# Reworking an antibody Fv against a bacterial toxin 47 domain-containing protein

The target is a bacterial toxin 47 domain-containing protein, and the binder is an antibody Fv with one heavy and one light variable domain. Every complex below is a predicted structure, and every outcome was computed from its binding interface; nothing was measured.

Target sequence: MVTDFNNAGVGNGKDLTGNNWKFDPGKDLDLRRTGKTYNDALDEAFNRTGLPKDQFEVTKWGKDINGKSIPVEWQGPNGASVNMDIPEWNNVKTNGTLGEGPSQPHIGYQTPGKGANRTRGHIFVDGVPATRR

Starting design, heavy and light chains: VH: QVQLVESGGGVVQPGRSLRLSCAASGFDFDEVSMHWVRQAPGKGLEWVAVIKAGDGSTSYIESVKGRFTISRDNSKNTLYLQMNSLRVEDTAVYYCALFPLSEEIPFWNWGQGTLVTVSS VL: DVVMTQSPLSLAVTLGQPASISCRSTQSLLNAKDDSRLNWFQQRPGQSPRRLIYKATNRDSGVPDRFSGSESGTDFTLKISRVEAEDVGLYYCMQRGFITATFGQGTKVEIK

In silico complex, binder last:
């Protein structure tokens, strides 16, 4: 880490907000203002699933600002997944209510398993190039 | 309308090479993993290889590793199978196919197949 | 590796009578939503395969309702409630992995 002296550790989730969601350092990671990129966050997300990236298939594509196709959702075995989200669009469900989860750009991950054996977490970055919505 | 059209099959002697092509249309080719499946005469279907969308990583059945190379040219919407060191047991109809896991691509499709005959 | 085993490998059926084809997987095919990765294909003589059933039980578009799929653990069944002449051909179960796919050996259905 060479661009942010305070980046020897991770951020504390300050100013992260969401609907029915609160930052949990046990499963979330705040890389905003660290100089880390969305690709660094993707690498960390796949590591946190415990599965190699090559066991995942891209299941959704988004477009960046220039119209280039960018993968935004990966699915793996036993419910593992990784996704890319830009929730600064209105986080509103089709029924008009607010969707749940954080309101800032992030890479989401889900570990394999069911119920209490499954972890869902979010890795926050300054921006992502596309979103699964 | 989704279409997959294979070409490049023929009769060759053992040890020779062939390159199969699959022309694709009617979907966003670069967003779909593409597969080859073969069927020996009078036999069942055998999955052969995949090239994944995105990173272009590949996987093969053991009997063709080191001899077959799957590749794609997204600018031409074309899938390829380079088959080297062909053996009699490679004789089959070869299908290109798509089997998406994405619900955004709700269809599975096969080409018509192209026959490869490896004989002396 | 996942192995798919079909039985019977050949089946002769009288027109209008039911047919049943079994498929067994060496591993669970369920994903985290309890959706199965098991599919059934039909291949009519001289034609490319087509999907009949996905997620073990769901008919694909345009598939007649005489076709149905069921599952119990790692055992899967394709049933044709009343066999018609157009149902002659080969039937395959197939698991769609996240990287690869595996087919059963196939079942030849004939009219006796």
């Amino acid at each position: 880490m060479v661009t942010d002296f305070n980046n020897a550790g991770v951020g504390n989730g300050k100013d992260l907000t969401g609907n029915n969601w609160k930052f949990d350092p046990g499963k979330d990671l705040d890389l905003r203002r660290t100089g880390k990129t969305y690709n660094d966050a993707l690498d960390e997300a796949f590591n946190r699933t415990g599965l190699p990236k090559d066991q995942f298939e891209v299941t959704k594509w988004g477009k960046d600002i220039n119209g280039k196709s960018i993968p935004v959702e990966w699915q793996g075995p036993n419910g593992a997944s990784v996704n890319m989200d830009i929730p600064e669009w209105n986080n509103v469900k089709t029924n008009g209510t607010l969707g749940e989860g954080p309101s800032q750009p992030h890479i989401g991950y889900q570990t394999p398993g069911k119920g209490a054996n499954r972890t869902r977490g979010h890795i926050f970055v300054d921006g992502v190039p596309a979103t699964r919505r | 309308q989704v279409q997959l059209v294979e070409s490049g099959g023929g009769v060759v002697q053992p040890g020779r090479s062939l390159r199969l092509s699959c022309a694709a249309s009617g979907f966003d080719f670069d967003e779909v993993s593409m597969h080859w499946v073969r069927q020996a005469p009078g036999k069942g279907l055998e999955w052969v290889a995949v090239i994944k969308a995105g990173d272009g990583s590949t996987s093969y059945i053991e009997s063709v590793k080191g001899r077959f190379t799957i590749s794609r040219d997204n600018s031409k919407n074309t899938l390829y199978l380079q088959m080297n060191s062909l053996r009699v047991e490679d004789t089959a109809v070869y299908y290109c196919a798509l089997f998406p896991l994405s619900e955004e691509i709700p269809f599975w499709n096969w080409g018509q197949g192209t026959l490869v005959t490896v004989s002396s | 590796d996942v192995v798919m085993t079909q039985s019977p490998l050949s089946l002769a059926v009288t027109l209008g009578q039911p047919a049943s084809i079994s498929c067994r997987s060496t591993q669970s095919l369920l994903n985290a939503k309890d959706d199965s990765r098991l599919n059934w294909f039909q291949q009519r003589p001289g034609q490319s395969p087509r999907r009949l059933i996905y997620k073990a039980t769901n008919r694909d578009s345009g598939v007649p309702d005489r076709f149905s799929g069921s599952e119990s653990g790692t055992d899967f069944t394709l049933k044709i409630s009343r066999v018609e002449a157009e149902d002659v051909g080969l039937y395959y179960c197939m698991q769609r992995g996240f990287i690869t796919a595996t087919f059963g050996q196939g079942t030849k259905v004939e009219i006796k």

Residues are numbered sequentially along each chain, not by an antibody scheme.

The site combines a short helical stretch of the target (K53 to Q55), neighboring strands carrying E57, T59, K60 and W61, and a turn around Q75 to G79. In the starting model, heavy E31 met W61, K63 and S69, while heavy K52 hydrogen-bonded to the backbone of D54 and F56. In CDR-H3, L101 lay against E57, S102 bonded to the backbone of T59, and E104 rested on K60. On the light chain, A32 touched G79, R96 formed a salt bridge with E57, F98 covered Q75 to P77, and I99 sat on Q55.

## Light F98V

Light F98, in CDR-L3, spread its aromatic ring over target Q75, G76 and P77. This mutation swapped it for a smaller, branched aliphatic side chain.

Per the model, F98V probably enhances recognition of the target, and it entered the working design. V98 kept contact only with G76. The smaller footprint doesn't explain the gain.

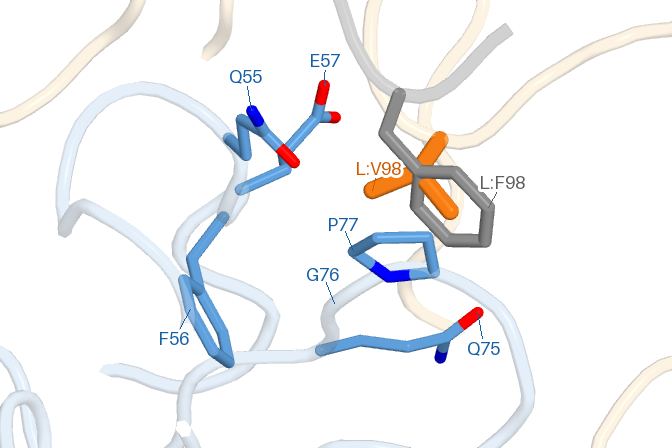
Light F98V beside target Q75, G76 and P77, with the old side chain in gray, the new one in orange and the target in blue. Here and below, any dashes link polar atoms that lie close in one sampled model; only those that persist from model to model count as bonds in the text.

## Heavy S57R with light A32T

Heavy S57, in CDR-H2, only grazed target D54. Light A32, in CDR-L1, made slight contact with G79 and R118. The variant put a long, positively charged side chain at the first position and a small polar one at the second.

With both introduced, the predicted verdict for binding was a large impairment, so neither was kept. R57 did gain a salt bridge with D54, and T32 settled against G79. The contacts don't explain the loss, and the pair can't be separated.

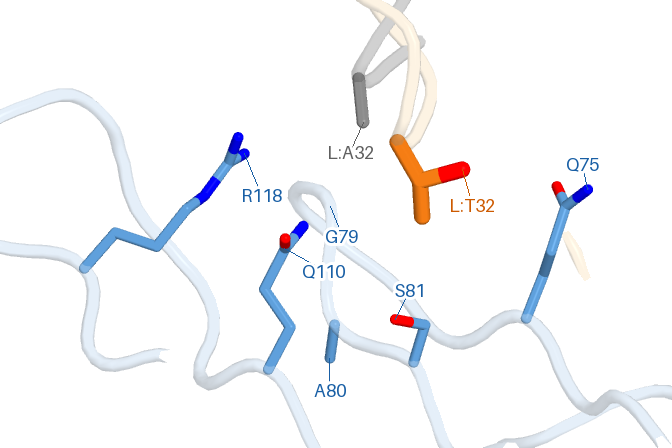
Light A32T near target G79 and R118.

## Heavy S102R with light I99F

Heavy S102, in CDR-H3, hydrogen-bonded to the backbone of target T59 and lay against that residue. Light I99, in CDR-L3, covered Q55 and F56. Arginine and phenylalanine took their places.

Here is the call for the pair: predicted binding was far down, and the working design stood. The model couldn't place either new side chain with confidence. Both are larger than the originals, so crowding is a plausible cause, though the variant doesn't show which one mattered.

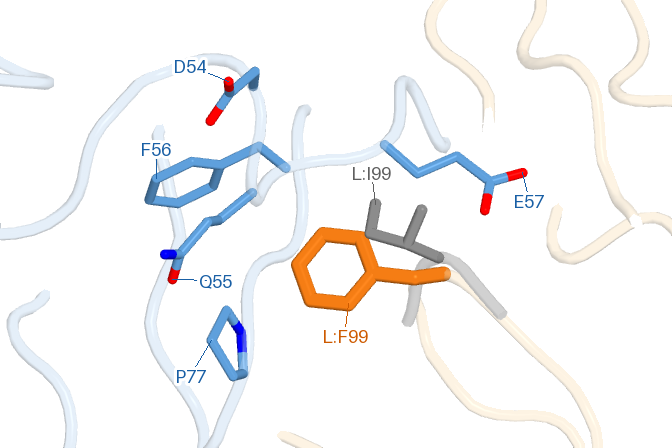
Light I99F near target Q55, F56 and E57.

## Heavy L101H

Heavy L101, in CDR-H3, rested its greasy side chain on target E57 and Q75. Histidine is polar and aromatic.

Once assessed, the variant fell far below the working design in predicted binding, and L101 stayed. H101 had no reliable position in the model. A likely reason is the loss of a hydrophobic side chain that had covered the neighboring strands.

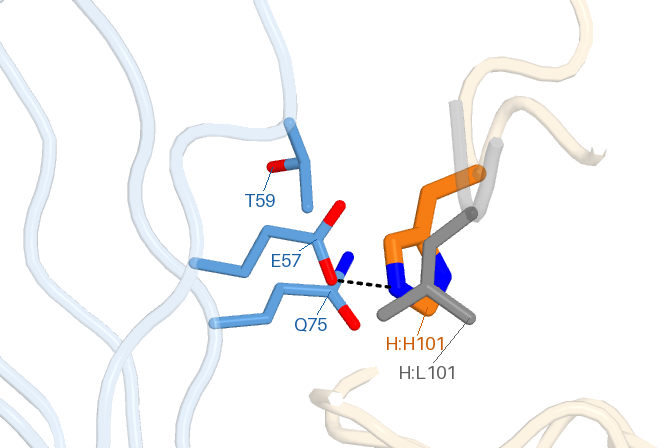
Heavy L101H against target E57, T59 and Q75.

## Heavy V32Y

Heavy V32, in CDR-H1, had no steady contact with the target. Tyrosine brought more bulk, an aromatic ring and a hydroxyl.

A quick pass on V32Y suggested it was neutral for predicted binding, and it was not carried forward. Y32 found no steady target contact either. Heavy S102 no longer lay against T59, but that had no clear cost. A side chain that doesn't reach the target has little direct way to help.

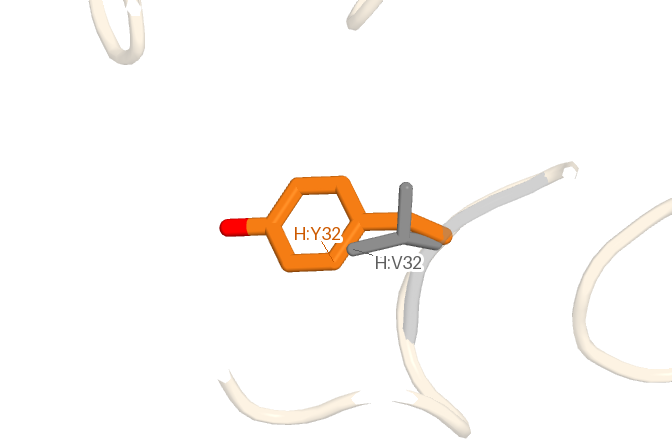
Heavy V32Y, with no target residue close enough to draw.

## Light S36N

Light S36, in CDR-L1, also lacked steady contact with the target. Asparagine is somewhat larger and still polar.

Per the model, S36N probably leaves recognition of the target intact; the working design kept its serine. N36 made no steady contact, which fits the flat result.

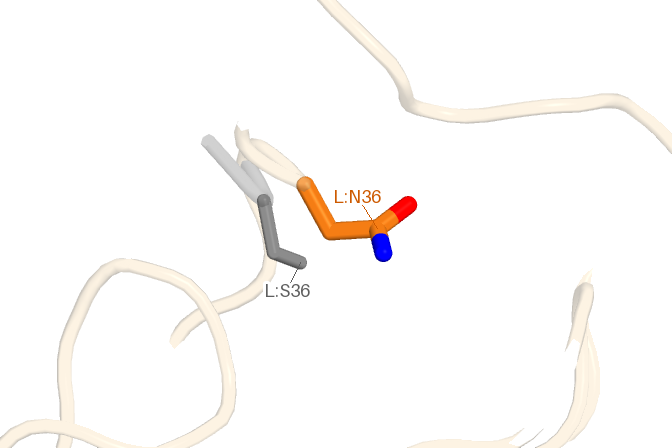
Light S36N, with no target residue within drawing distance.

## Heavy S33G with light A32S

Heavy S33, in CDR-H1, sat at the edge of target E57, and light A32 still had only slight contact with G79 and R118. The variant removed the heavy-chain side chain and added a hydroxyl on the light chain.

With both in place, predicted binding was heavily impaired, and both were dropped. Neither new residue could be placed confidently. Glycine may have loosened the loop and cost a polar group near E57, but such light contacts don't account for so large a drop.

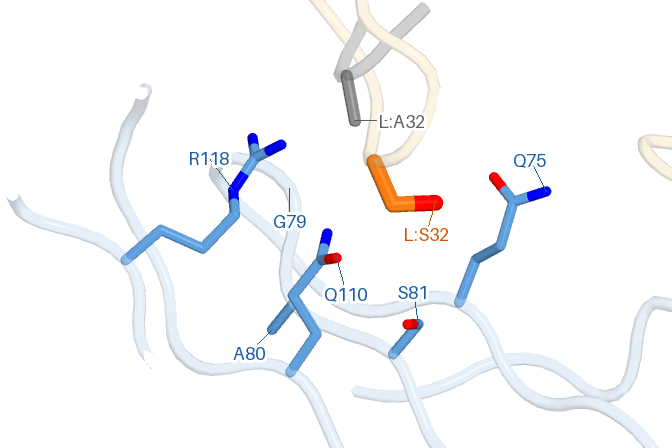
Light A32S near target G79 and R118.

## Light V98L with light I99N

These CDR-L3 neighbors were both aliphatic: V98 sat on target G76, and I99 covered Q55 and F56. Leucine kept the first position greasy, while asparagine made the second polar.

The call for this variant was much weaker predicted binding, and the working design was unchanged. Neither side chain had a dependable position. Putting a polar group where I99 had covered F56 may have hurt, but the two mutations weren't tested apart.

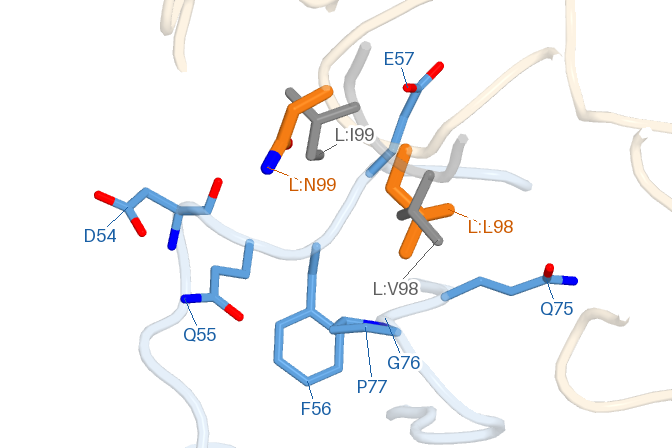
Light V98L and I99N near target Q55, F56 and G76.

## Heavy D30S with heavy G54Q

Heavy D30, in CDR-H1, and heavy G54, in CDR-H2, both skirted target W61. Serine removed a negative charge from the first position, and glutamine added a long polar side chain at the second.

Assessed together, they left the variant far behind the working design in predicted binding, and neither was kept. The model lost confidence in both placements. Glutamine's added bulk near W61 is one possible cause, but the earlier contacts were too slight to settle it.

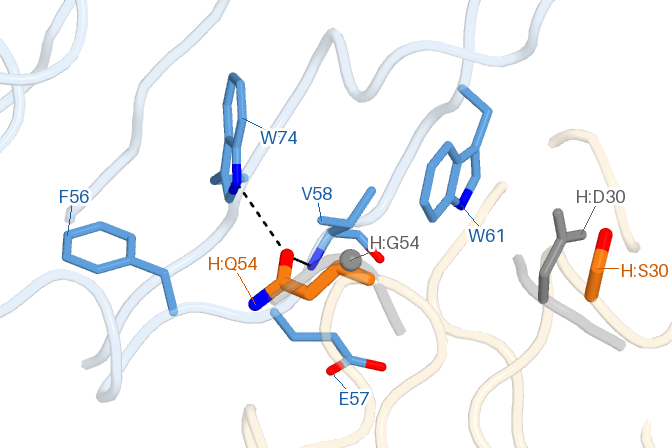
Heavy D30S and G54Q around target W61 and E57.

## Heavy A53L

Heavy A53, in CDR-H2, lightly touched target V58 and W61. Leucine offered a much larger hydrophobic surface next to that tryptophan.

On a quick pass, A53L seemed to hurt predicted binding badly, so alanine remained. L53 had no trustworthy placement. More grease beside an aromatic residue can look attractive, but this spot probably lacks room for leucine.

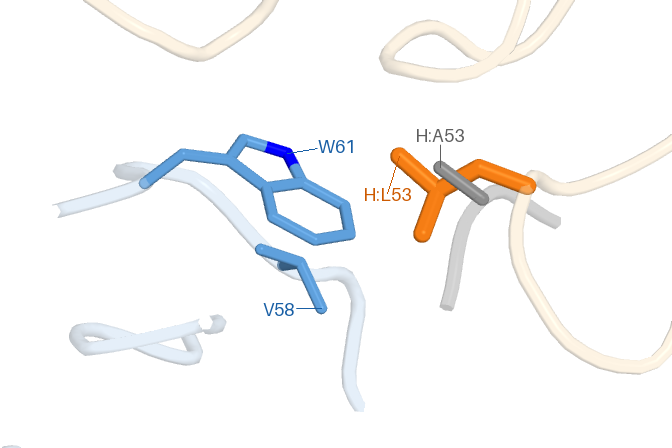
Heavy A53L beside target V58 and W61.

## Heavy A53T with light I99A

The same heavy position, near target V58 and W61, now received the smaller threonine. Light I99, on Q55 and F56, was cut back to alanine.

Per the model, the pair probably leaves recognition of the target intact, and the working design stayed as it was. T53 rested on W61, and the backbone of A99 hydrogen-bonded to E57. Light V98 also picked up F56 and E57, while light R37 bonded to Q75. These new contacts may have offset the trimmed isoleucine.

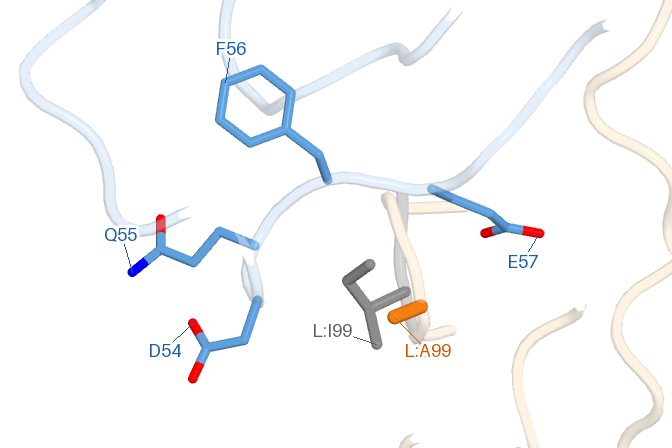
Light I99A near target Q55, F56 and E57.

## Light A32K with light S36N

Light A32 still made only slight contact with target G79 and R118, and S36 had no steady contact. Lysine brought length and a positive charge to the first position, and asparagine returned at the second.

With both introduced, the predicted verdict was improvement, and both joined the working design. K32 formed a salt bridge with E73 and lay along Q75 and G79, while its backbone bonded to R118. Light S28 and L30 gained hydrogen bonds nearby, although light D34 lost its salt bridge with K114. S36N had been neutral alone, so lysine's charge pairing with E73 is the likelier source, despite the like charge of nearby R132.

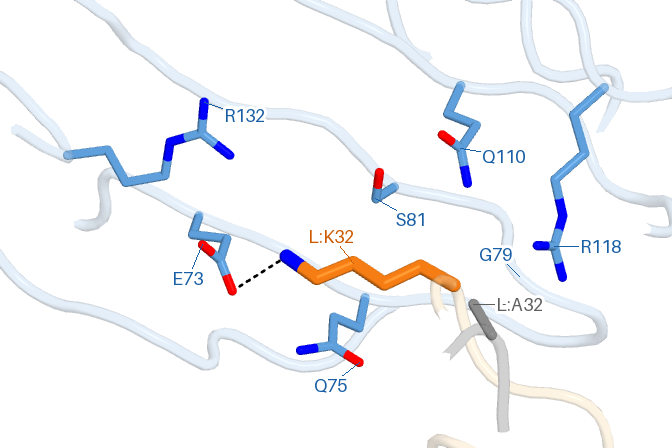
Light A32K near target E73, Q75, G79, R118 and R132.

## Heavy F107Y with light V98F

Heavy F107, in CDR-H3, had no steady target contact, and light V98 now sat on P77. The variant added a hydroxyl to the first and restored the original phenylalanine at the second.

Here is the call: predicted binding was up, and both mutations were carried forward. F98 kept its place on P77, Y107 still made no steady contact, and heavy K52 and L101 gained contacts with E57 and T59. Neither mutation can claim the gain. Since F98V had helped earlier, the preference at 98 may depend on its surroundings.

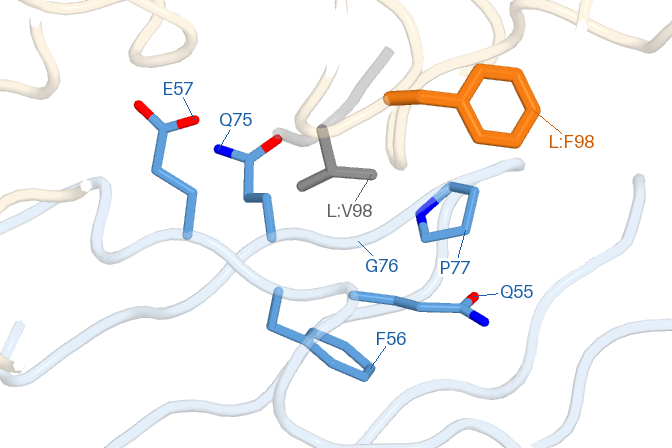
Light V98F near target F56, Q75 and P77.

## Heavy L101S

Heavy L101 now covered target E57, T59 and Q75. Serine is small and polar.

Assessed on its own, L101S underperformed the working design in predicted binding, and leucine stayed. S101 kept only E57. Hydrogen bonds from heavy S33 to E57 and light R37 to Q75 also disappeared, though heavy E31 gained one to S69. As with histidine here, the loss of hydrophobic cover is the likely reason.

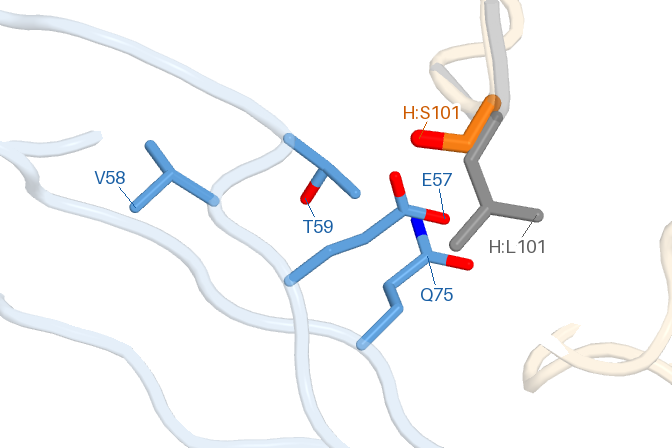
Heavy L101S beside target E57, T59 and Q75.

## Heavy D30N with light F98Y

Heavy D30 still skirted target W61, and light F98 lay on P77. Asparagine removed the charge at 30 with little change in size, while tyrosine added a hydroxyl to the ring at 98.

A quick pass found the pair neutral for predicted binding, and neither was adopted. N30 stayed at the edge of W61 and Y98 stayed on P77, so the contacts barely changed.

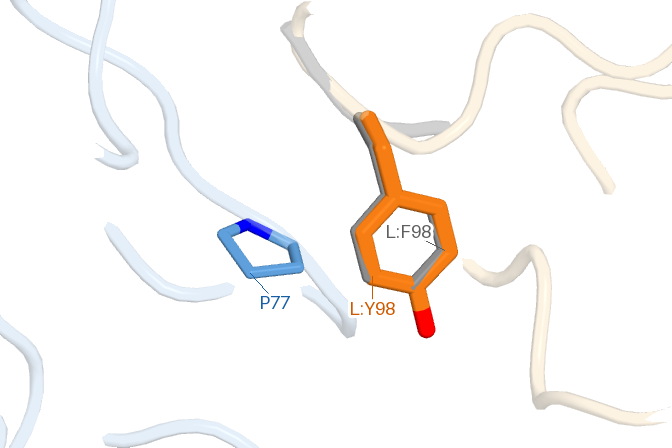
Light F98Y, from the paired variant, against target P77.

## Light F98Y

This variant tested the tyrosine alone, again replacing a phenylalanine that lay on target P77.

Per the model, F98Y probably leaves recognition of the target intact, and the working design kept F98. Y98 held the same contact with P77. An aromatic ring seems sufficient here, with no visible return from the hydroxyl.

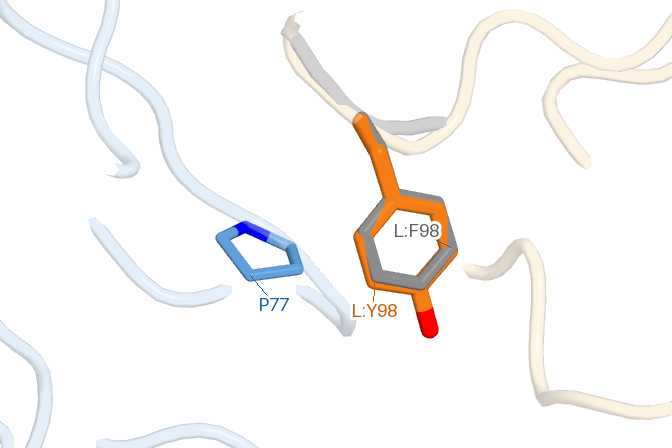
Light F98Y on its own against target P77.

## The final design

The best design was the one reached with heavy F107Y and light V98F. It differs from the start by heavy F107Y, light A32K and light S36N, with light 98 back to phenylalanine. Its predicted binding is far better than the starting design's.

Final design, heavy and light chains: VH: QVQLVESGGGVVQPGRSLRLSCAASGFDFDEVSMHWVRQAPGKGLEWVAVIKAGDGSTSYIESVKGRFTISRDNSKNTLYLQMNSLRVEDTAVYYCALFPLSEEIPYWNWGQGTLVTVSS VL: DVVMTQSPLSLAVTLGQPASISCRSTQSLLNKKDDNRLNWFQQRPGQSPRRLIYKATNRDSGVPDRFSGSESGTDFTLKISRVEAEDVGLYYCMQRGFITATFGQGTKVEIK

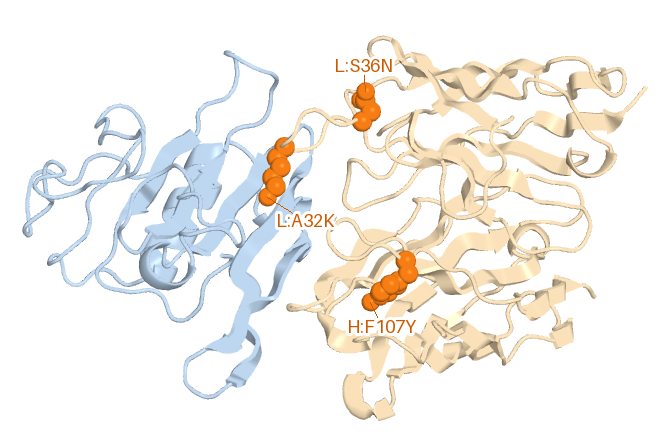
The whole final complex, with the target in pale blue, the binder in pale orange and the changed side chains as orange spheres.

## What this target wants from a binder

The predictions favor a hydrophobic side chain at heavy 101, over target E57, T59 and Q75; leucine outdid both histidine and serine there. Next to it, heavy S102 bonds to the backbone of T59, and heavy K52 does the same with D54 and F56. Light R96 pairs with E57. Keeping these polar anchors is sensible, though only S102 was mutated, and only alongside another change.

Light 32 is best filled by lysine, which can reach the acidic E73. Threonine and serine fared badly there, but each came with a heavy-chain mutation. Light 98 suits a nonpolar or aromatic side chain near P77: phenylalanine and tyrosine performed alike, and valine also served in an earlier background. Light 99 probably prefers a modest aliphatic residue over Q55 and F56. Alanine was tolerated in a pair, while the pairs containing phenylalanine or asparagine failed.

Near W61, heavy 53 should stay small, since leucine was costly and threonine was tolerated. Caution also makes sense at heavy 33, 54 and 57, where every change tried was part of a poor pair. Finally, a new salt bridge is no guarantee: heavy R57 gained one with D54 in a variant that was predicted to bind far worse.